# Shaping a helical minibinder against a DUF4279 protein

Our target is a DUF4279 domain-containing protein from Myxococcaceae; the sequence here may be a single domain of it. The site is a face of strands bordered by loops, mixing hydrophobic and charged side chains.

The target sequence: MIVGVLRVSSPAFDVKAFLTRFPGLEPETVWRRGEPRQPRGEHADSGFHRTIVEAETGGEAVAEASRALTAMGPALEELRRLAVPCVVDFGMFIGGARRFTGSLALSPGDLRWFAEQGVGVTVSAYPASDEEDAEPASH

We start from this 72-residue, three-helix binder: LSKPSRKLMTLAKDLIRAFKEIEDPDAAKDYIDYAEDLAEKIENDEDAKDKAAKEVLKVLEKAINKLKRFLQ

Structure prediction before any mutation:
């Protein structure tokens, strides 16, 4: 399971004005610099998040990200003009016998394409198994 | 996943990522309380019963327990 989140934020980003111009983005989380941050403190920047990938494989995850980013092309163009960092964070759940390894393969063409969109790539690995969920070694 | 379930999942992942930077015991208590509230909301969300939600819950509970041990 790979869950990819588009993360967009910057200290100088006027996120409210941006989202008013691009209402179709439908962000899941929005914050502004200086607002209270759960569970404590204040946001140091302004930004939004949106889940754009829910996939079983790395290949499917990259394809879904590409389609989602293509569909928001005008918004991404404006974010590049504003120099607001954009990253797709591919969350990978790894661990235990069923998911001992995971792979996210980006071809040279994929890497070039993400760079041309002004979108970085992060992979966040989460330890999905623990001692309660570990499959017993047996013969 | 529904849009509200995706929001809960993203908030939980963000919180898990933040746990590694917690050094203050009072901050740790606030993070534990919030993380337990998120876990309950995910557990009670009828649309968040799929594989991804179960995995996030497992990781969130591991992070909570690890942080509680640092308070001991």
């Amino acid at each position: 399971m790979i869950v990819g989140v588009l993360r967009v934020s910057s200290p100088a980003f006027d996120v409210k004005a941006f989202l008013t111009r691009f209402p179709g983005l439908e962000p899941e989380t929005v914050w502004r610099r200086g607002e209270p941050r759960q569970p404590r403190g204040e946001h140091a920047d302004s930004g939004f998040h949106r889940t754009i990938v829910e996939a079983e494989t790395g290949g499917e995850a990259v394809a879904e990200a590409s389609r989602a980013l293509t569909a928001m092309g005008p918004a991404l163009e404006e974010l590049r003009r504003l120099a607001v960092p954009c990253v797709v964070d591919f969350g990978m759940f790894i661990g235990g016998a069923r998911r001992f390894t995971g792979s996210l393969a980006l071809s040279p063409g994929d890497l070039r394409w993400f760079a041309e969109q002004g979108v970085g790539v992060t992979v966040s690995a989460y330890p999905a198994s623990d001692e309660e969920d570990a499959e017993p070694a047996s013969h | 996943l529904s849009k509200p379930s995706r929001k809960l999942m993203t908030l939980a992942k963000d919180l898990i990522r933040a746990f590694k930077e917690i050094e203050d015991p009072d901050a740790a208590k606030d993070y534990i309380d919030y993380a337990e509230d998120l876990a309950e909301k995910i557990e009670n969300d009828e649309d968040a019963k799929d594989k991804a939600a179960k995995e996030v819950l497992k990781v969130l509970e591991k992070a909570i327990n690890k942080l509680k041990r640092f308070l001991q």

The binder's helix 1 crosses target strand residues E28, H49, R7, D89 and Y126. Helix 2 lies by the target loop from Q38 to R40, and helix 3 runs past target F93 toward P127 and the loop beyond.

Keep in mind that every structure and binding effect we discuss, however reasonable it looks, is computed rather than measured. Each mutant is built on the best design so far and compared with it.

## 1. D24->A

We begin in a binder loop with D24->A, where the aspartate only grazes target R40. The calculation strongly disfavors this mutant, and we keep the starting design. No reliable binding arrangement emerges. So faint a contact hardly explains that; perhaps the aspartate helps shape the binder's own loop.

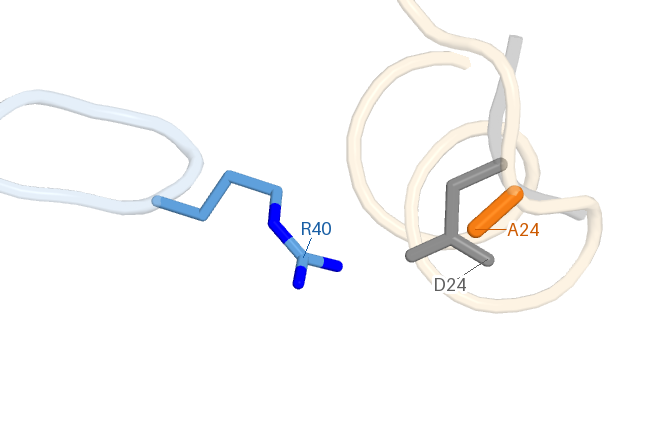
D24->A near target R40, with the mutant laid onto the earlier design's pose, the old side chain gray, the new one orange and target residues blue. Here and below, any dashes link polar atoms that lie close in one sampled model; the text follows the consensus of the predictions, so the two can differ.

## 2. K13->F

On helix 1, binder K13 rests against target Y126, and we try K13->F. This is predicted to boost binding, so we carry it forward. The phenylalanine keeps Y126 and also reaches target V3 and F93. That hydrophobic patch probably suits a nonpolar ring better than a charged amine.

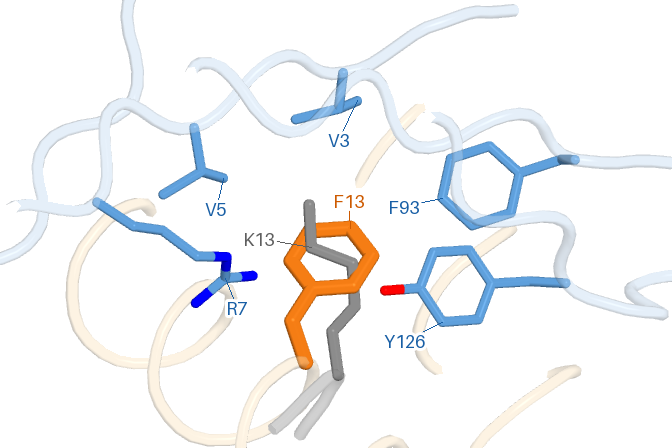
K13->F among target V3, F93 and Y126.

## 3. F13->L

Now F13->L replaces the ring that touches target V3, F93 and Y126. The mutant outperforms in silico and becomes the best design so far. Leucine retains only Y126, while binder V59 regains target P127 and binder K62 hydrogen-bonds to the backbone of target A128. Possibly the smaller hydrophobic group lets helix 3 settle differently.

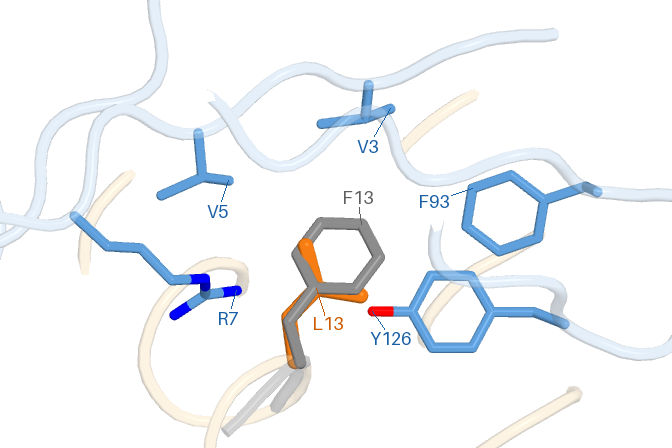
F13->L beside target V3, F93 and Y126.

## 4. L13->E

Staying here, L13->E puts an acid in place of the leucine lying against target Y126. The mutant is expected to be a far weaker binder, so leucine stays. The model finds no trustworthy placement for the binder. Burying a carboxylate in this patch would likely cost hydration with little in return.

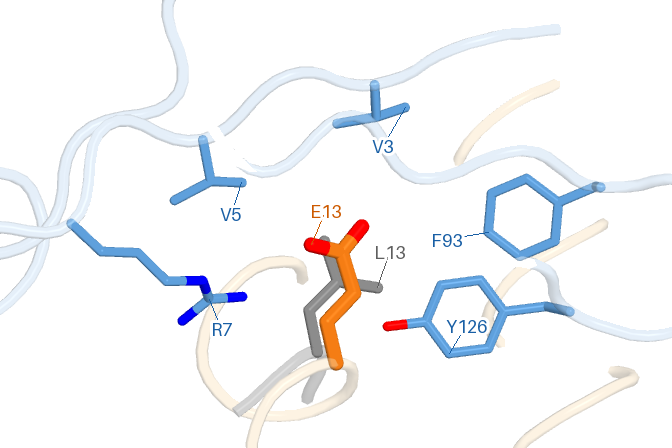
L13->E near target V3, F93 and Y126.

## 5. I16->L, K51->Q and E55->N

Next we combine I16->L, K51->Q and E55->N. Binder I16 touches target Y126. On helix 3, K51 meets target M1 and pairs with E56 but sits near the positive R99, while binder E55 contacts target F93 and pairs with R99.

The calculation favors the combination, and we adopt all three. L16 keeps target Y126, N55 keeps F93, and Q51 just brushes R98. Neutral side chains may suit this edge, shedding a repulsion along with the salt bridges, but we cannot credit any single replacement.

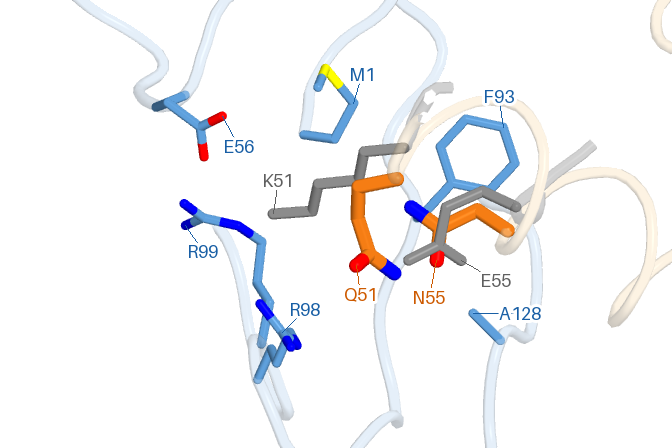
K51->Q and E55->N near target M1, E56, F93, R98 and R99.

## 6. Y31->F

On helix 2, Y31->F removes the hydroxyl from a tyrosine that scarcely reaches target P39. This is predicted to diminish binding, and we keep tyrosine. F31 does settle against the proline, but binder Y34 loses that contact and binder R17 leaves target Y126. The local gain may come at the expense of fit elsewhere.

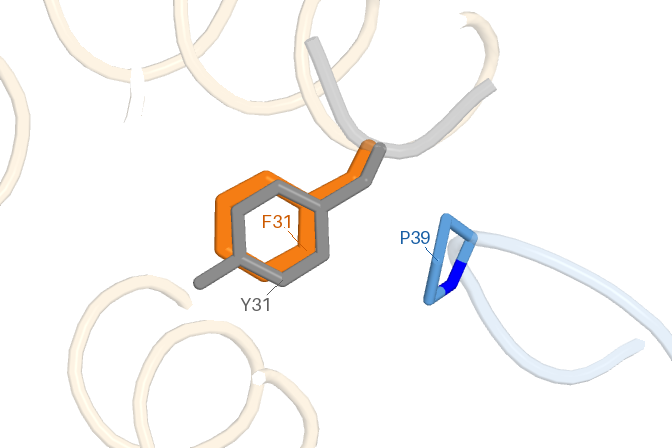
Y31->F next to target P39.

## 7. D14->F, L15->Y and R17->S

Back on helix 1, we make D14->F, L15->Y and R17->S. Binder D14 forms a salt bridge with target R7 and a hydrogen bond with H49; L15 touches target P39. Binder R17 pairs with target D89 and lies along Y126 and the like-charged R7.

The mutant underperforms in silico and is set aside. F14 meets target W31, H43 and H49, but Y15 has no lasting partner and S17 makes only glancing contact. The lost charge pairs plausibly outweigh the new aromatic packing, though these effects are entangled.

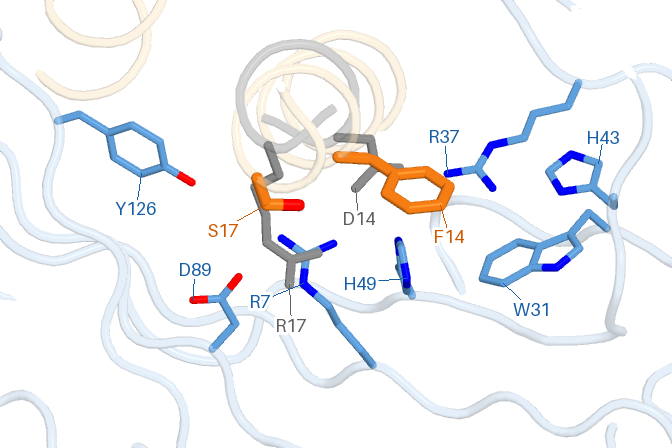
D14->F and R17->S among target R7, W31, H43, H49, D89 and Y126.

## 8. R17->K, A18->V and E21->Y

Here we test R17->K, A18->V and E21->Y. Binder R17 spans target R7, D89 and Y126; A18 skims target R37, with which binder E21 forms a salt bridge.

Together they are predicted to destabilize the complex, and none is kept. K17 preserves the D89 pairing and hydrogen-bonds to target S124, but gives up Y126. Neither V18 nor Y21 holds a target contact. Losing either Y126 or the R37 salt bridge could contribute.

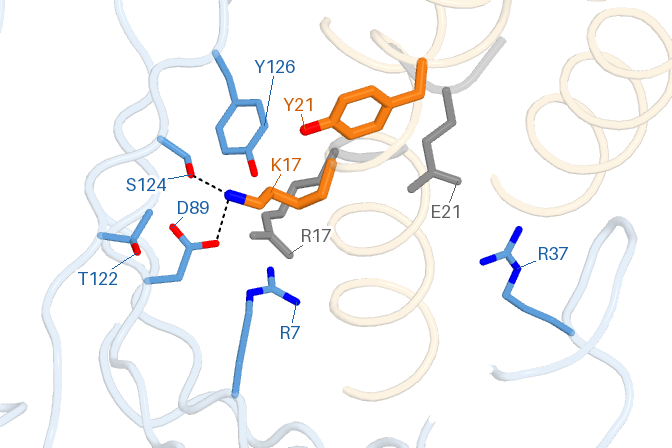
R17->K and E21->Y near target R7, R37, D89, S124 and Y126.

## 9. R17->K and R69->G

R17->K again replaces the arginine against target R7, D89 and Y126, now alongside R69->G, where helix 3 lightly touches target D133. We get a mutant expected to be a weaker binder, and we drop it. K17 again reaches target D89 and S124 while missing Y126, and G69 makes no persistent contact. Arginine's broad, flat tip may fit better, although glycine could also loosen the helix.

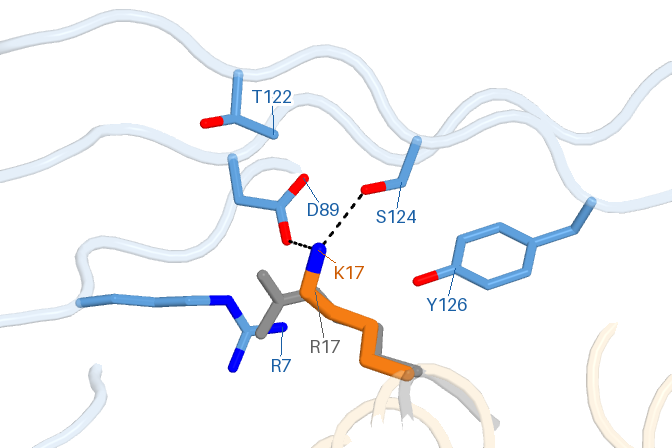
R17->K near target R7, D89, S124 and Y126.

## 10. N55->W

Binder N55 sits against target F93, and N55->W makes it much bulkier. The calculation disfavors it, so asparagine remains. Tryptophan keeps F93 and adds target M1 and A128. The contacts alone don't account for this result; the large ring may be awkward to accommodate.

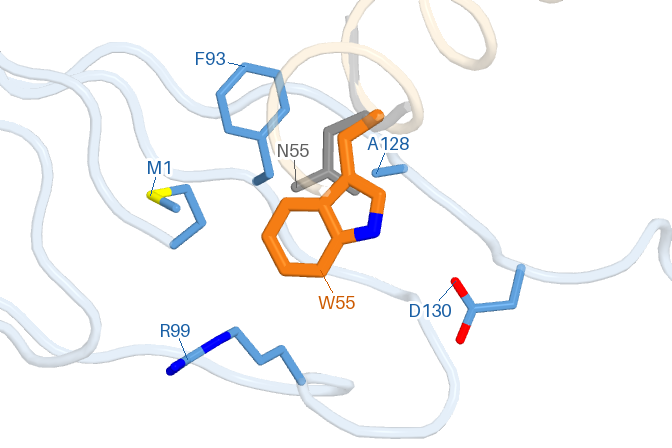
N55->W among target M1, F93 and A128.

## 11. K62->M

Further along helix 3, K62->M replaces a lysine that touches target P127 and S129 and forms a salt bridge with D133. Binding is predicted to diminish sharply, and we retain lysine. Methionine holds only P127. It has a similar reach but no charge, which suggests that this acidic target loop wants a positive partner.

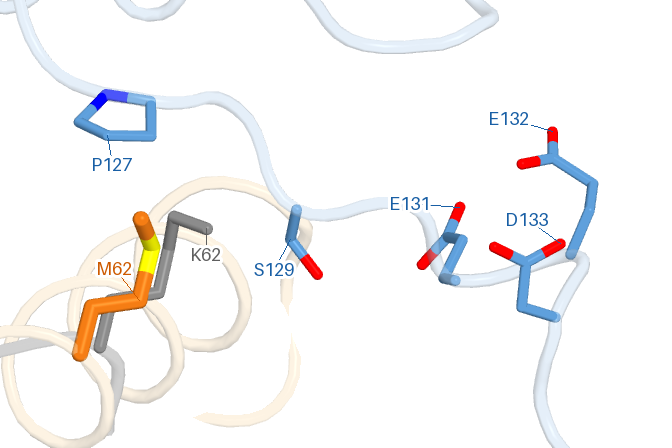
K62->M beside target P127, S129, E131, E132 and D133.

## 12. R17->W and D50->E

We pair R17->W with D50->E. Binder R17 contacts target R7, D89 and Y126, and the binder's loop residue D50 lies near the like-charged target E54.

This mutant underperforms badly in silico and is discarded. W17 leans on target R7 and T122, abandoning D89 and Y126, while E50 finds no steady partner. The missing salt bridge is a likely contributor, though the loop replacement may matter too.

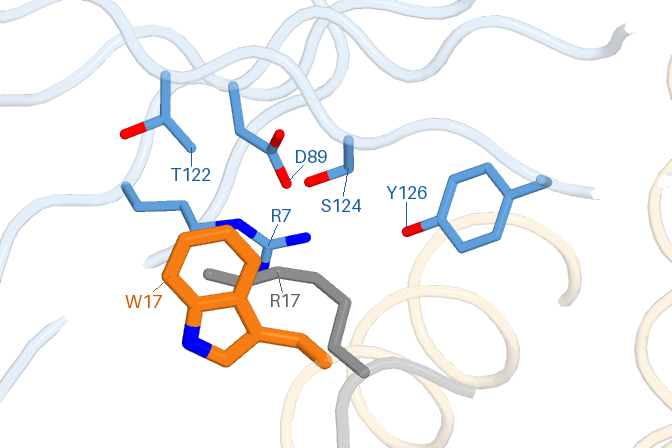
R17->W among target R7, D89, T122 and Y126.

## 13. R17->H, A27->Q and N55->W

Now come R17->H, A27->Q and N55->W. Binder R17 lies across target R7, D89 and Y126, binder A27 against target R40, and binder N55 against target F93.

The set is predicted to destabilize the complex greatly, so we leave it behind. H17 hardly reaches its neighbors, Q27 keeps R40, and W55 spreads over target M1, F93, A128 and S129. Since N55->W alone costs less, the others probably add to the penalty, perhaps because histidine cannot maintain the D89 pairing.

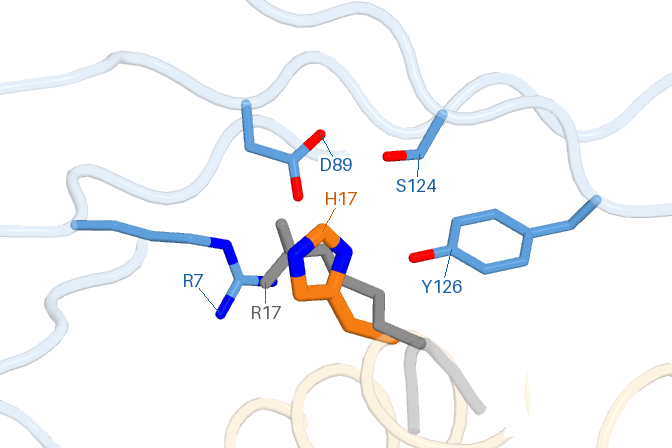
R17->H near target R7, D89, S124 and Y126.

## 14. D26->Q

On helix 2, D26->Q neutralizes an aspartate in faint contact with target R40. Predicted binding is essentially unchanged, and we stay with aspartate. Glutamine is equally marginal, and binder D24 now forms a salt bridge with R40, possibly compensating for the lost charge.

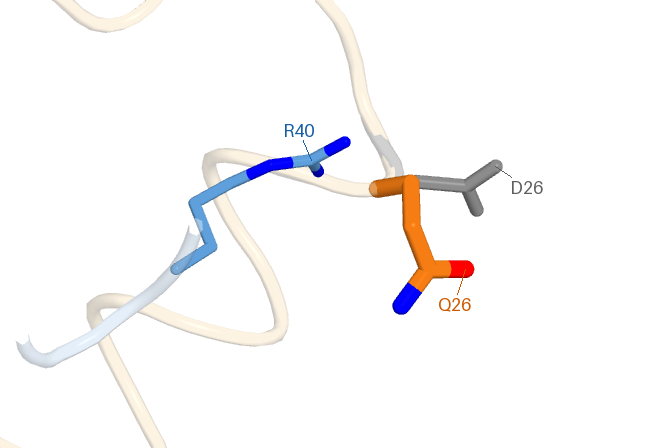
D26->Q near target R40.

## 15. T10->I and L13->F

We combine T10->I with L13->F on helix 1. Binder T10 touches target E28, T29 and H49 and hydrogen-bonds to T51; binder L13 touches target Y126.

The pair is predicted to stabilize the complex, giving us a new best design so far. I10 nestles against target V5, E28, H49 and R50, and F13 again reaches V3, F93 and Y126. Together they may cover the strands' hydrophobic surface more fully. Leucine outperformed phenylalanine earlier, so either isoleucine drives the gain or the preference at 13 depends on its surroundings; no mutant separates these possibilities.

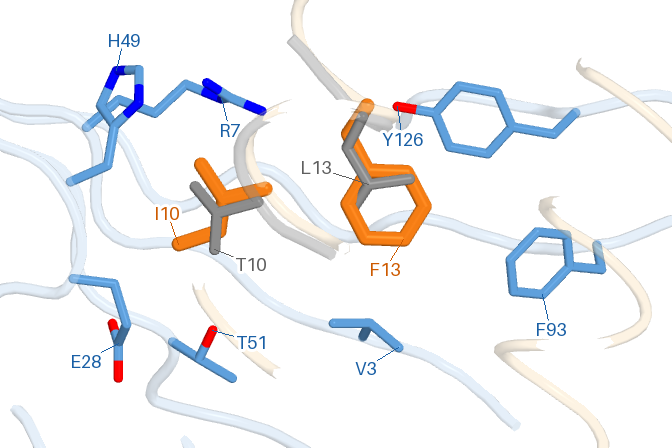
T10->I and L13->F against target V3, E28, H49, T51, F93 and Y126.

## 16. K29->R

K29->R alters a helix 2 lysine with no consistent target contact. The mutant performs about equally in silico, and lysine stays. Arginine likewise stays clear of the target, as we might expect for a conservative swap outside the interface.

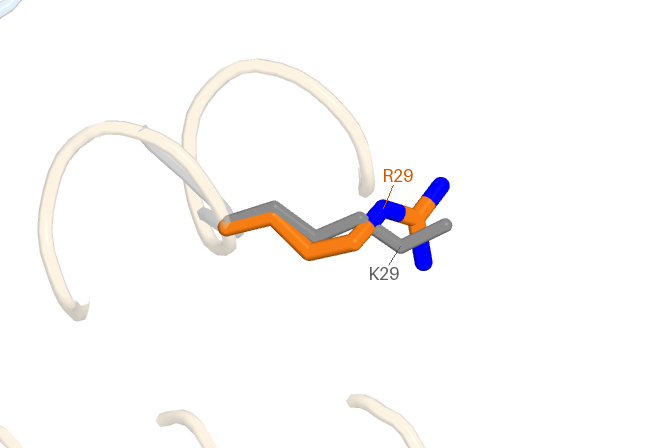
K29->R, with no target residue close enough to draw.

## 17. D45->S, Q51->K and V56->A

Here we make D45->S, Q51->K and V56->A. The binder's loop residue D45 has no regular target partner, Q51 rests on target R98, and V56 on target F93.

The calculation disfavors this mutant, and we keep none of it. S45 remains out of contact. K51 recovers target M1 and the E56 salt bridge but sits near the positive R98, while A56 only brushes F93. Repulsion and thinner hydrophobic packing could each play a part.

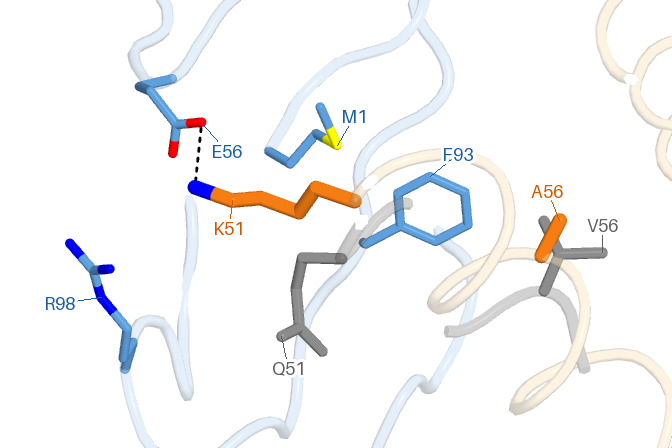
Q51->K and V56->A near target M1, E56, F93 and R98.

## What this target wants

The overall best is mutant 15, carrying T10->I, K13->F, I16->L, K51->Q and E55->N. It is expected to be a much stronger binder than the start, and its interface is modelled with confidence.

Its sequence: LSKPSRKLMILAFDLLRAFKEIEDPDAAKDYIDYAEDLAEKIENDEDAKDQAAKNVLKVLEKAINKLKRFLQ

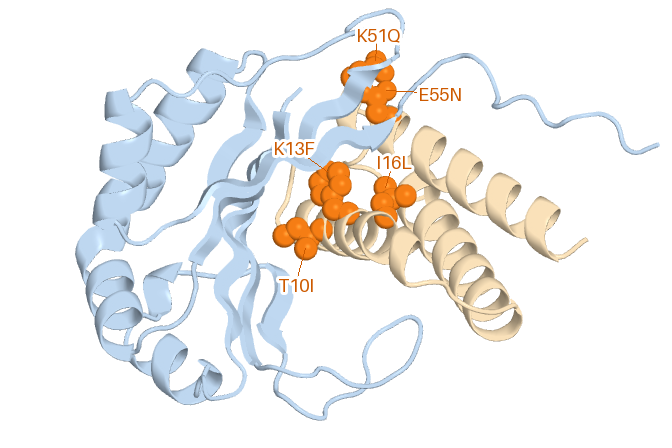
The whole final complex, with the target pale blue, the binder pale orange and side chains that differ from the start as orange spheres.

The predictions favor a hydrophobic center, with binder positions 10, 13, 16, 56 and 59 covering target V3, V5, F93 and Y126. Position 13 has the clearest evidence: phenylalanine or leucine is favored over a charged residue.

Around that center, they favor matched charges. Binder K62 faces target D133, and binder R17 pairs with target D89 while touching Y126. Every mutant lacking R17 underperforms, though each carries other replacements too. Binder D14 and E21, opposite target R7 and R37, fit the same pattern on less direct evidence. Modest, neutral polar side chains appear to suit binder positions 51 and 55.

The calculations argue against an acid at binder position 13, tryptophan at 55, methionine at 62, phenylalanine at 31 and alanine at 24. A replacement that touches more of this target is not necessarily favored, and a residue that scarcely touches it may still matter.